Target: DUF192 domain-containing protein, a bacterial protein: MRVISTRRFAQFLIPFLAFGAVACSPVDARAPQTASKATASPLALIPAKFGEIELQLELARTPQEQQTGLMNRKSLPENQGMLFIFEQEKTLGFWMKNTLIPLSIAFLNSKLEIVDIQEMQALDETTHISLKPALYALEMNQAWFKKHSIQVGTKLTVSLPEAASQP
Starting binder, a nanobody numbered sequentially along the chain shown: QVQLVETGGGLVQAGGSLRLSCAASGNIFSLNGPGWFRQAPGKQRELVAAIISPSGIKYADSVKGRFTISRDNTKGSVYLQMNSLKPEDTAVYYCAALAKPGSRFVDVYWGRGTQVTVSS

Backbone model:
């Protein structure tokens, strides 16, 4: 499954009455970040749980979404992550090329049970290979699973929308 | 096109050793992490050992201290030295290569596999 759209920060749109901007350097839009933090997530968030621990997930289903992942993100809110959804349970490999924030990745089987958890450093081009076949990969901020005492064998509870494109 | 061919499997008694070799065609080992996986009857294919970075090697817990992965870039070959073999190491062993720069996930290319059987 590939990414459908670019889930980056492509555009900041906030109409600022930047009255003084004319007097300053045109290059410095300080402004802003015209974006408000309310527009930080490019994809709809789906609620999920590990037991009592609540989290919010972007879904990477299309090839383009999966190729991009969390690349170029400068931060990821606490308890937000990305769930990659593949078509077949298989050995998965991930790396951190163009990925600016450190992440933890959990590999989950078709029953949404964690089979492997690994820590990944920003920009590390080492390939992180799942120890067992997985149908899903879940990325959170680094150490998130350890912080919340989530271990191999824990089950993710989530209601996934039906796939628009057939896996 | 990448092709991977494993050799060196066979029958061995418990406590014995085998050395698996994987010959690759094309530019496979200039890419990410060659590795070895295995699949026992009725079980899923699982990682045994992988070279995941210039300084990084990953082993399954069940083989640490007994198996050693290595490679010879001059020959384009990857090896798995298996010592102190146990009956539970019986499986088909697959060589794998990881490729597809520019994506958050990588494709895995598999060899045909070689049978390892450890008798008690």
């Amino acid at each position: 499954m590939r990414v459908i759209s670019t889930r980056r920060f492509a555009q900041f749109l906030i109409p600022f009455l930047a009255f003084g901007a004319v007097a300053c350097s045109p290059v410095d839009a300080r402004a802003p970040q015209t974006a408000s933090k309310a527009t930080a997530s490019p994809l709809a968030l789906i609620p999920a749980k590990f037991g009592e621990i609540e989290l919010q997930l972007e879904l990477a289903r299309t090839p383009q979404e999966q190729q991009t992942g969390l690349m170029n993100r400068k931060s990821l809110p606490e308890n937000q992550g990305m769930l990659f959804i593949f078509e077949q349970e298989k050995t998965l490999g991930f790396w951190m090329k163009n990925t600016l924030i450190p992440l933890s990745i959990a590999f989950l089987n078709s029953k949404l049970e964690i089979v492997d958890i690994q820590e990944m450093q920003a920009l590390d081009e080492t390939t992180h290979i799942s120890l067992k076949p997985a149908l899903y990969a879940l990325e959170m901020n680094q150490a998130w699973f350890k912080k919340h005492s989530i271990q191999v064998g824990t089950k993710l509870t989530v209601s996934l929308p039906e796939a628009a494109s057939q896996p | 096109q990448v092709q991977l061919v494993e050799t060196g499997g066979g029958l061995v008694q418990a406590g014995g050793s085998l050395r698996l070799s994987c010959a690759a065609s094309g530019n496979i080992f200039s890419l990410n992490g060659p590795g070895w996986f295995r699949q026992a009857p009725g079980k899923q294919r699982e990682l045994v050992a992988a070279i995941i970075s210039p300084s990084g090697i990953k082993y399954a817990d069940s083989v640490k201290g007994r198996f050693t992965i290595s490679r010879d870039n001059t020959k384009g070959s990857v090896y798995l030295q298996m010592n102190s073999l146990k009956p539970e190491d019986t499986a088909v062993y697959y060589c794998a290569a990881l490729a597809k720069p520019g994506s958050r996930f990588v494709d895995v290319y598999w060899g045909r596999g070689t049978q390892v059987t450890v008798s008690s």

Every structure and every binding change below comes from a computational model judging predicted interfaces; nothing has been measured in the laboratory.

## Mutant 1: Arg104→Phe and Val106→Leu

Both substitutions fall in CDR3. In the reference, here the starting nanobody, the side chain of Arg104 forms a salt bridge with the target's Glu139, hydrogen-bonds to Thr99 and to the backbone of Trp95, and packs against Gln67 and Met71. Its backbone also pairs with Gln67 and Trp95. Val106 pairs backbone to backbone with Gly93 and packs against it.

The Arg104→Phe, Val106→Leu variant is thought to leave this binder less able to bind the target. The reference stays. The model cannot place either new side chain with confidence, so new contacts cannot be read. A likely factor is charge: Phe cannot form a salt bridge with Glu139.

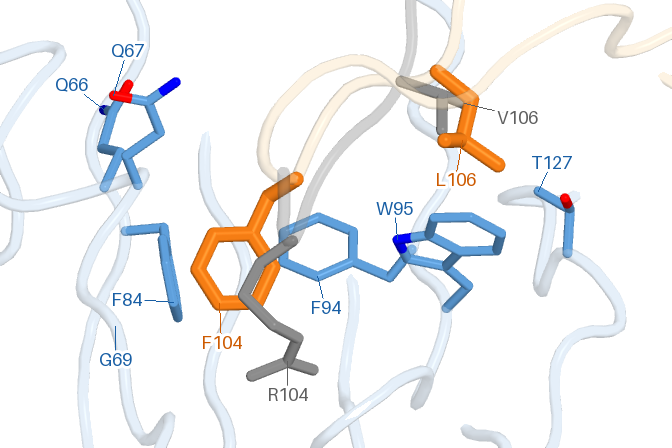
Arg104→Phe and Val106→Leu, with the old side chains in gray, the new ones in orange and target residues including Gln67, Trp95 and Thr127 in blue. These views use one predicted model apiece and draw its polar contacts as dashes; the discussion ignores those that don't recur across predictions.

## Mutant 2: Lys100→Leu and Phe105→Val

These are also CDR3 positions. Lys100 makes only slight contact with the target's Trp95, while Phe105 sits against Gln66, Phe86 and Phe94.

Swap in Lys100→Leu and Phe105→Val, and the binder is predicted to end up binding much like the reference, which is kept. Leu100 now packs on Trp95, and Val105 holds all the old neighbors and adds Phe84. Val106, unchanged, also reaches Trp95. Val is smaller than Phe but still nonpolar, which probably lets it suit this greasy patch.

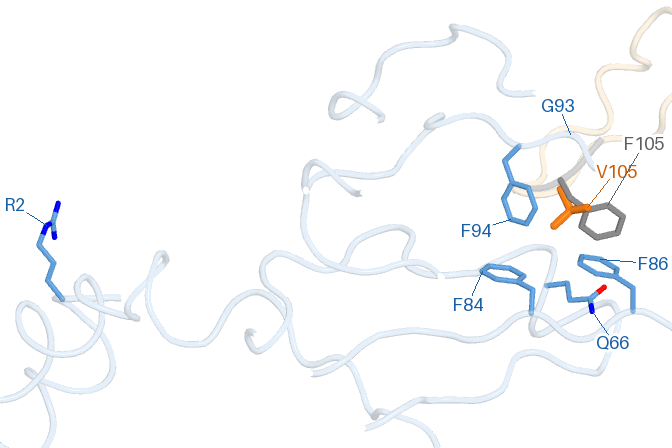
Phe105→Val beside the target's Gln66, Phe84, Phe86 and Phe94.

## Mutant 3: Ala50→Ile and Arg104→Ile

Ala50, in CDR2, only grazes the target's Ile129. Arg104 is the CDR3 residue with the salt bridge to Glu139 and the hydrogen bonds to Thr99 and Trp95.

Predicted binding of the target by this nanobody after Ala50→Ile and Arg104→Ile deteriorates, and the reference is unchanged. Neither Ile has a trustworthy position in the model. Ile is uncharged, so the loss of the Glu139 salt bridge is a plausible cause, though the pair does not separate the two effects.

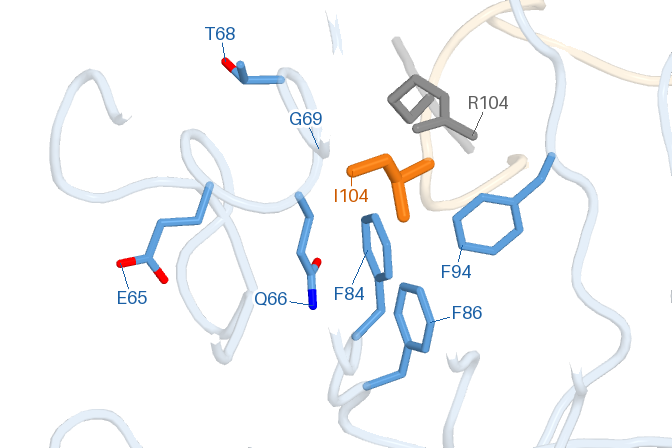
Arg104→Ile, laid onto the earlier design's pose, near the target's Gln66, Thr68, Phe84 and Phe94.

## Mutant 4: Ala50→Ser and Phe105→Tyr

The same CDR2 position now receives a small polar residue, and Phe105, which packs on Gln66, Phe86 and Phe94, gains a hydroxyl group.

The computed verdict on Ala50→Ser with Phe105→Tyr is unchanged binding, so the reference carries on. Ser50 finds no lasting partner on the target. Tyr105 stays against Phe86 and Phe94, gives up Gln66, and hydrogen-bonds to Lys90; elsewhere, Val108 comes to rest on Thr91. The new polar contact may simply offset the lost packing.

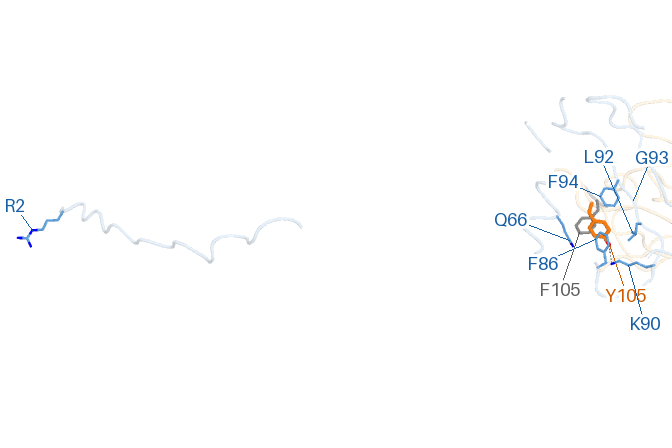
Phe105→Tyr near the target's Gln66, Phe86, Lys90 and Phe94.

## Mutant 5: Ile52→Lys, Gly102→Ser, Arg104→Val and Phe105→Leu

Ile52, in CDR2, packs on the target's Thr126 and pairs backbone to backbone with Thr127. The other substitutions are in CDR3: Gly102 lightly touches Gln67, Met71 and Trp95, Arg104 holds Glu139, and Phe105 lies against Gln66, Phe86 and Phe94.

In the event of these four substitutions, affinity for the target will probably decrease. The reference does not change. None of the new side chains is confidently placed. Losing the positive charge at 104 again fits the result, but four simultaneous changes cannot be untangled here.

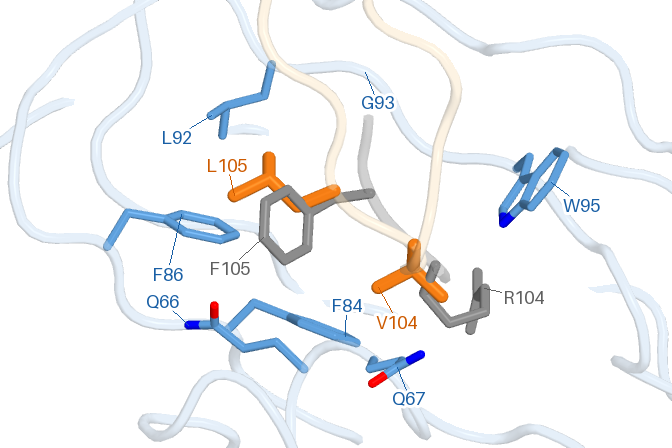
Arg104→Val and Phe105→Leu near the target's Gln66, Gln67, Phe86 and Trp95.

## Mutant 6: Ala50→Val and Leu98→Asn

Ala50 still only brushes Ile129. Leu98, at the start of CDR3, packs on the target's Thr127 and Ile129.

The Ala50→Val, Leu98→Asn variant is thought to leave this binder just as able to bind the target, and the reference stays in place. Val50 makes no steady contact. Asn98 keeps Thr127 but lets go of Ile129, as might be expected when a polar side chain replaces a nonpolar one. Framework residue Gln44 gains packing on Lys132, which may compensate.

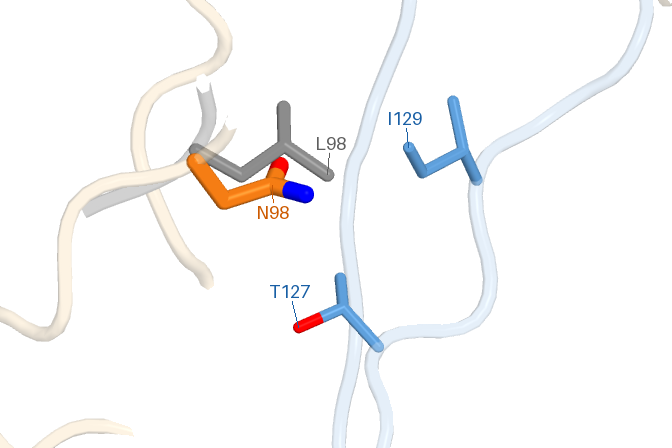
Leu98→Asn beside the target's Thr127 and Ile129.

## Mutant 7: Arg104→Val

This single substitution tests position 104 by itself. Arg104 offers a salt bridge to Glu139, side-chain hydrogen bonds to Thr99 and the backbone of Trp95, and packing on Gln67 and Met71.

Swap in Arg104→Val, and the binder is predicted to end up a weaker one. The reference keeps its Arg. Val104 has no confident placement, so there are no dependable new contacts to describe. With nothing else altered, the loss can be assigned to this position, and the likeliest reason is that Val has neither the charge nor the polar groups of Arg.

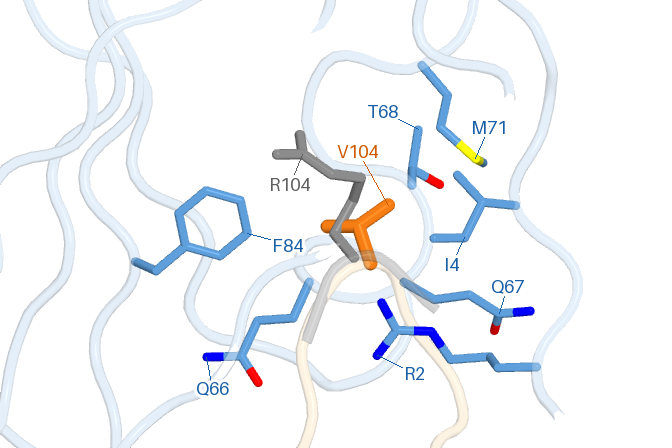
Arg104→Val near the target's Gln66, Gln67, Thr68 and Met71.

## Mutant 8: Ile52→Ser and Gly102→His

Ile52 in CDR2 packs on Thr126 and shares backbone hydrogen bonding with Thr127. Gly102 in CDR3 has faint contact with Gln67, Met71 and Trp95.

Predicted binding of the target by this nanobody after Ile52→Ser and Gly102→His remains comparable, and the reference is retained. The model is unsure where both new residues sit, so the contacts do not explain why the change is tolerated.

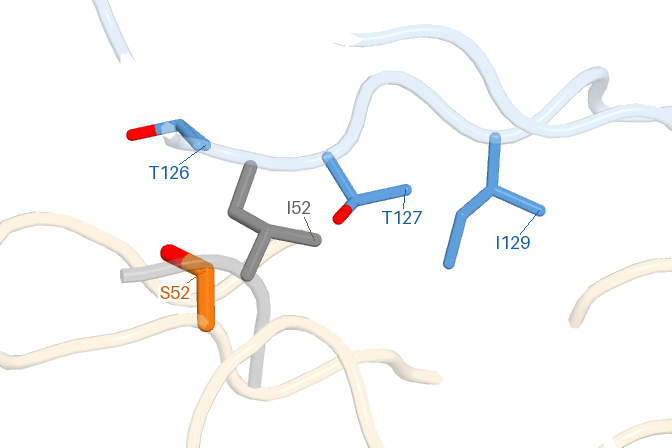
Ile52→Ser, laid onto the earlier design's pose, beside the target's Thr126, Thr127 and Ile129.

## Mutant 9: Ile52→Val and Val108→Ile

Here one nonpolar side chain is trimmed and another extended. Ile52 packs on Thr126 and pairs with the backbone of Thr127; Val108, late in CDR3, barely meets the target's Thr91.

The computed verdict on Ile52→Val with Val108→Ile is improved binding, and this mutant becomes the new reference. Val52 preserves both contacts of the old Ile. Ile108 now packs properly on Thr91, probably because it is larger. Nearby, Phe105 picks up Phe84, and Val106 picks up Trp95 and Thr127. The gain belongs to the pair, since neither substitution is tested alone.

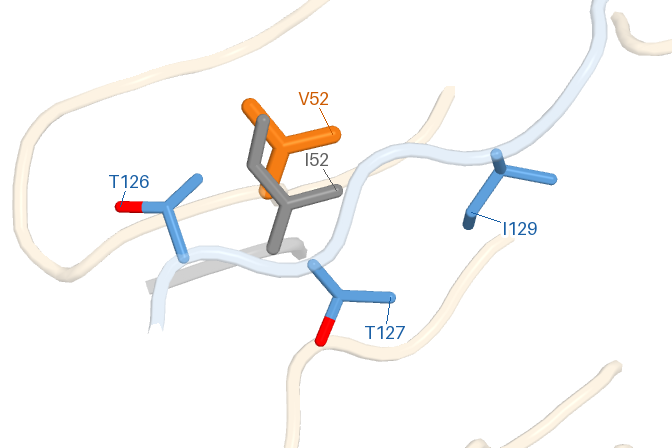
Ile52→Val beside the target's Thr126, Thr127 and Ile129.

## Mutant 10: Phe105→Leu and Val106→Gln

In the new reference, Phe105 packs on Gln66, Phe84, Phe86 and Phe94. Val106 keeps its backbone pairing with Gly93 and packs on Gly93, Trp95 and Thr127.

In the event of Phe105→Leu and Val106→Gln, affinity for the target will probably stay put, and so does the reference. Leu105 retains Gln66, Phe86 and Phe94 but not Phe84. Gln106 retains the backbone pairing and Trp95, but its packing on Gly93 and Thr127 disappears, while Ile108 adds Leu92. A polar side chain is perhaps less at home here than Val.

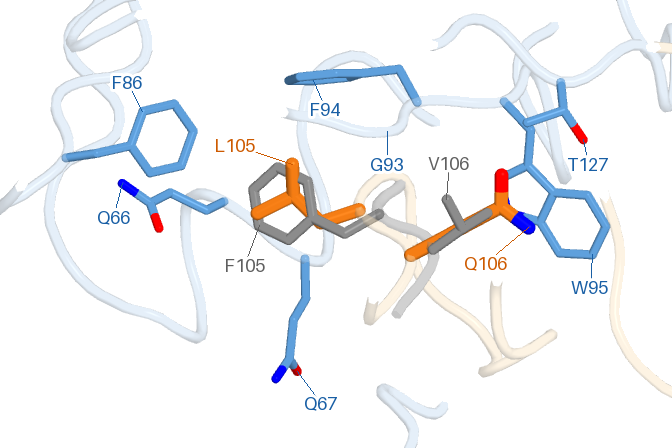
Phe105→Leu and Val106→Gln near the target's Gln66, Phe86, Gly93, Trp95 and Thr127.

## Mutant 11: Phe105→Glu

Phe105 is changed alone, from an aromatic side chain to an acidic one. The old residue lies against Gln66, Phe84, Phe86 and Phe94.

The Phe105→Glu variant is thought to leave this binder just as able to bind the target, and the reference holds. The whole pose shifts. Glu105 keeps Phe86 and Phe94 and forms a salt bridge with Lys90, but Gln66 and Phe84 are lost, as are Arg104's packing on Phe94 and Val106's on Thr127. The opposite charges of Glu and Lys90 plausibly make up for the lost packing.

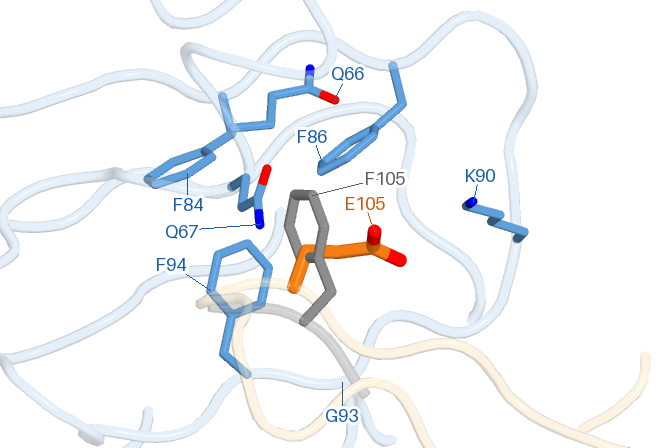
Phe105→Glu near the target's Gln66, Phe84, Phe86, Lys90 and Phe94.

## Mutant 12: Ser103→Pro and Val106→Asn

Ser103 packs on the target's Gln67, and its backbone hydrogen-bonds to Trp95. Val106 pairs with the backbone of Gly93 and packs on Gly93, Trp95 and Thr127.

Swap in Ser103→Pro and Val106→Asn, and the binder is predicted to end up far weaker. The reference is unaffected. Neither new residue is placed with confidence. Pro lacks the backbone N–H that other residues have, and Asn is polar where Val was not; either could contribute, and this pair cannot say which matters more.

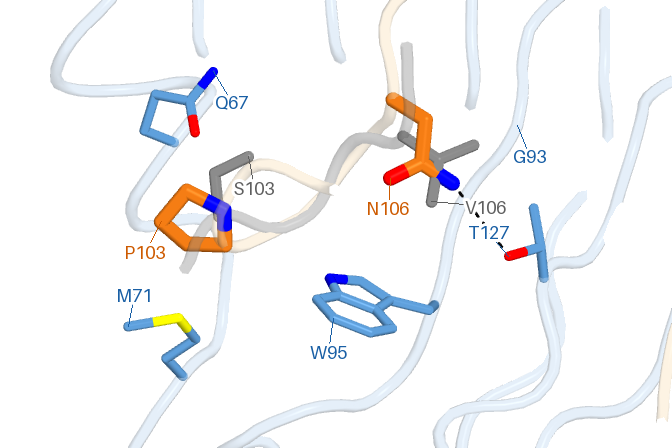
Ser103→Pro and Val106→Asn near the target's Gln67, Met71, Gly93 and Trp95.

## Mutant 13: Phe105→Leu

This substitution has appeared before in company; now it stands alone. Phe105 still packs on Gln66, Phe84, Phe86 and Phe94.

Predicted binding of the target by this nanobody after Phe105→Leu improves greatly, and the mutant becomes the reference. Leu105 keeps Gln66, Phe86 and Phe94 and drops Phe84. Arg104 strengthens its packing on Gln67 but leaves Phe94. These modest shifts do not account for so large a gain. One comparison is useful: the same Leu105 with Gln106 merely matches the same reference, which suggests that Gln106 cancels the benefit.

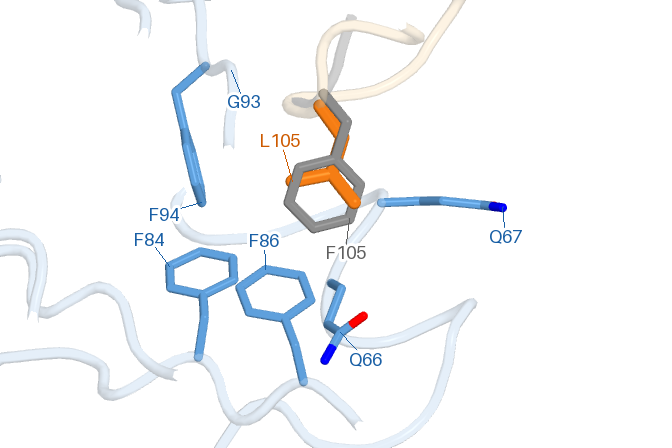
Phe105→Leu near the target's Gln66, Phe84, Phe86 and Phe94.

## Mutant 14: Lys100→Arg and Gly102→Asp

By now Lys100 packs on Trp95, and its side chain hydrogen-bonds to the backbone of Glu125. Gly102 comes only marginally close to Met71 and Lys97.

The computed verdict on Lys100→Arg with Gly102→Asp is improved binding, and both changes enter the reference. Arg100 keeps the old contacts, packs on Glu125 and Thr127 as well, and forms a salt bridge with Glu125. Asp102 forms another with Lys97. Pairing opposite charges is the likely benefit, though the shares of the two substitutions are unknown.

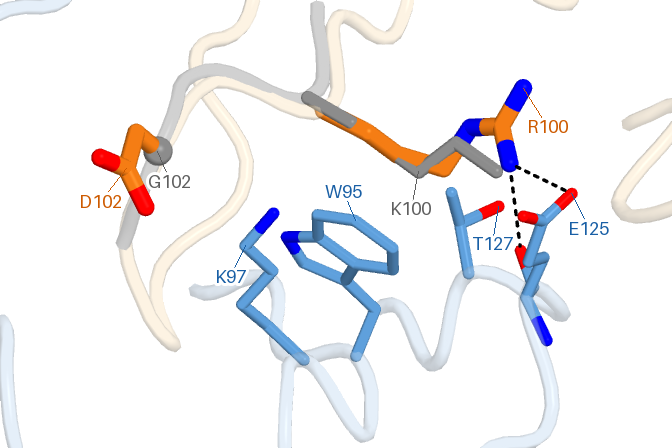
Lys100→Arg and Gly102→Asp near the target's Trp95, Lys97, Glu125 and Thr127.

## Mutant 15: Ser103→Tyr and Val106→Ala

Ser103 packs on Gln67 and hydrogen-bonds through its backbone to Trp95. Val106 pairs with Gly93 and now packs on Gly93, Phe94, Trp95, Thr127 and Ile129.

In the event of Ser103→Tyr and Val106→Ala, affinity for the target will probably decrease sharply, so the reference stands. Tyr103 preserves the contacts of Ser103. Ala106 keeps only Gly93, and Thr127 also loses packing from Val52 and Arg100, though Leu98 moves onto it. Ala is smaller than Val and probably fills the site less well, but a cost from Tyr103 is not excluded.

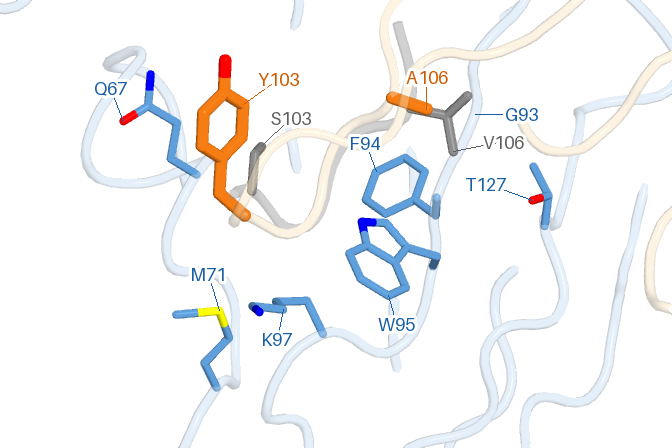
Ser103→Tyr and Val106→Ala near the target's Gln67, Gly93, Phe94, Trp95 and Thr127.

## Mutant 16: Leu31→Ile, Asn32→Ser, Pro34→Ala and Lys58→Arg

The first three substitutions are in CDR1, where the old residues have no stable contact with the target. Lys58, in CDR2, packs on Leu131.

The variant with these four substitutions is thought to leave this binder better able to bind the target, and it becomes the reference. The CDR1 replacements remain out of contact. Arg58 keeps Leu131, packs on Gln118, forms a salt bridge with Asp116, and hydrogen-bonds through its side chain to the backbone of Ile129. Those contacts make Arg58 the likely contributor, but it is not tested alone.

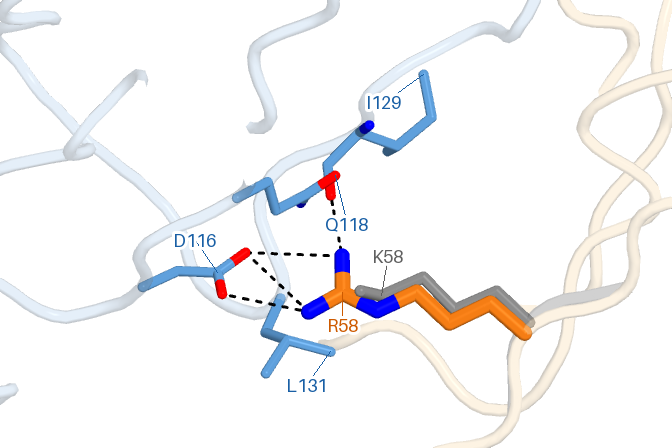
Lys58→Arg near the target's Asp116, Gln118, Ile129 and Leu131.

## Mutant 17: Arg58→Asp and Val106→His

Arg58 holds Asp116, Gln118, Leu131 and the backbone of Ile129. Val106 pairs with Gly93 and packs on Gly93, Phe94, Trp95, Thr127 and Ile129.

Swap in Arg58→Asp and Val106→His, and the binder is predicted to end up much weaker. The reference remains the previous mutant. Asp58 has no steady contact. His106 loses Ile129 yet keeps its other neighbors and adds a hydrogen bond to Thr127. Arg100 also loses packing on Glu125 and Thr127, and Arg104 on Lys97. Placing a negative charge near Asp116 is a likely problem, though His106 may share the blame.

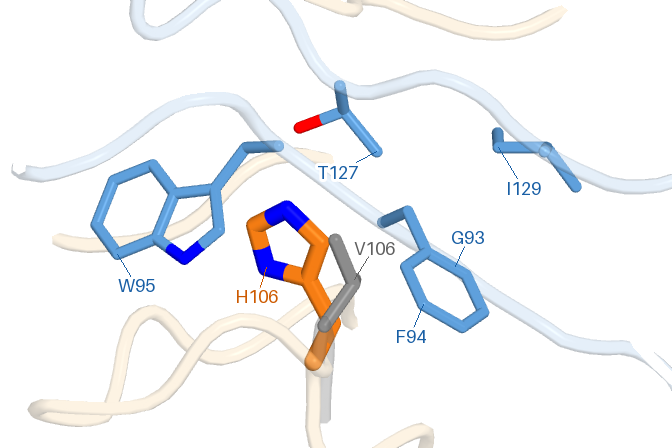
Val106→His near the target's Gly93, Phe94, Trp95, Thr127 and Ile129.

## The final design

The best design overall is mutant 16, which also carries the substitutions kept from mutants 9, 13 and 14. It is predicted to bind far better than the starting nanobody.

Final sequence: QVQLVETGGGLVQAGGSLRLSCAASGNIFSISGAGWFRQAPGKQRELVAAIVSPSGIRYADSVKGRFTISRDNTKGSVYLQMNSLKPEDTAVYYCAALARPDSRLVDIYWGRGTQVTVSS

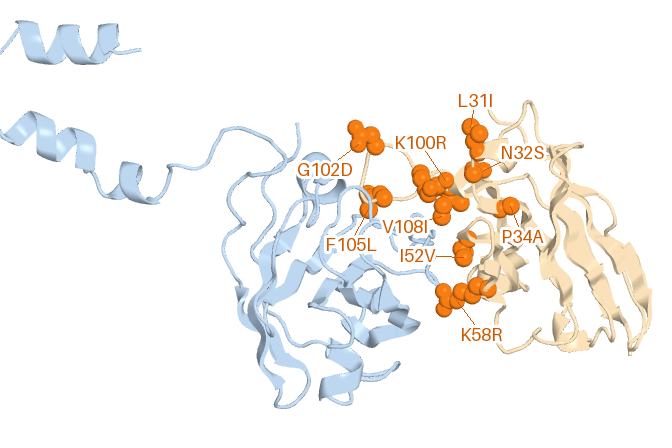
The whole final complex, with the target in pale blue, the binder in pale orange and the side chains that differ from the start as orange spheres.

## What this target wants from a binder

The predictions favor a CDR3 anchored by Arg104. Its long, positively charged side chain reaches Glu139, Thr99 and Trp95, and every nonpolar replacement tried there comes with weaker predicted binding, including Val on its own.

At position 106 they favor Val, a compact nonpolar residue between Gly93, Trp95 and Thr127. Ala, Asn and His each appear in much weaker pairs, so their individual costs are uncertain; Gln seems to cancel the gain from Leu105. Position 105 faces Gln66, Phe86 and Phe94 and tolerates several side chains, but Leu does best in the improved background. Ser103 is worth keeping, since Pro and Tyr both occur in much weaker pairs, again without proof of which partner is responsible.

Around this core, the predictions favor matching charge with charge: Arg58 toward Asp116, Arg100 toward Glu125, and Asp102 toward Lys97. Asp at 58 is best avoided. Val52 against Thr126 and Thr127, and Ile108 against Thr91, suit a small nonpolar role, though their benefit is known only as a pair. Framework residues Phe37, Leu47 and Trp110 add nonpolar packing in the final model and are never varied.

Position 50 offers little: none of its replacements gains a dependable contact. The broad advice is to protect Arg104 and Val106 first, then add charges at the edges where the target has an opposite partner.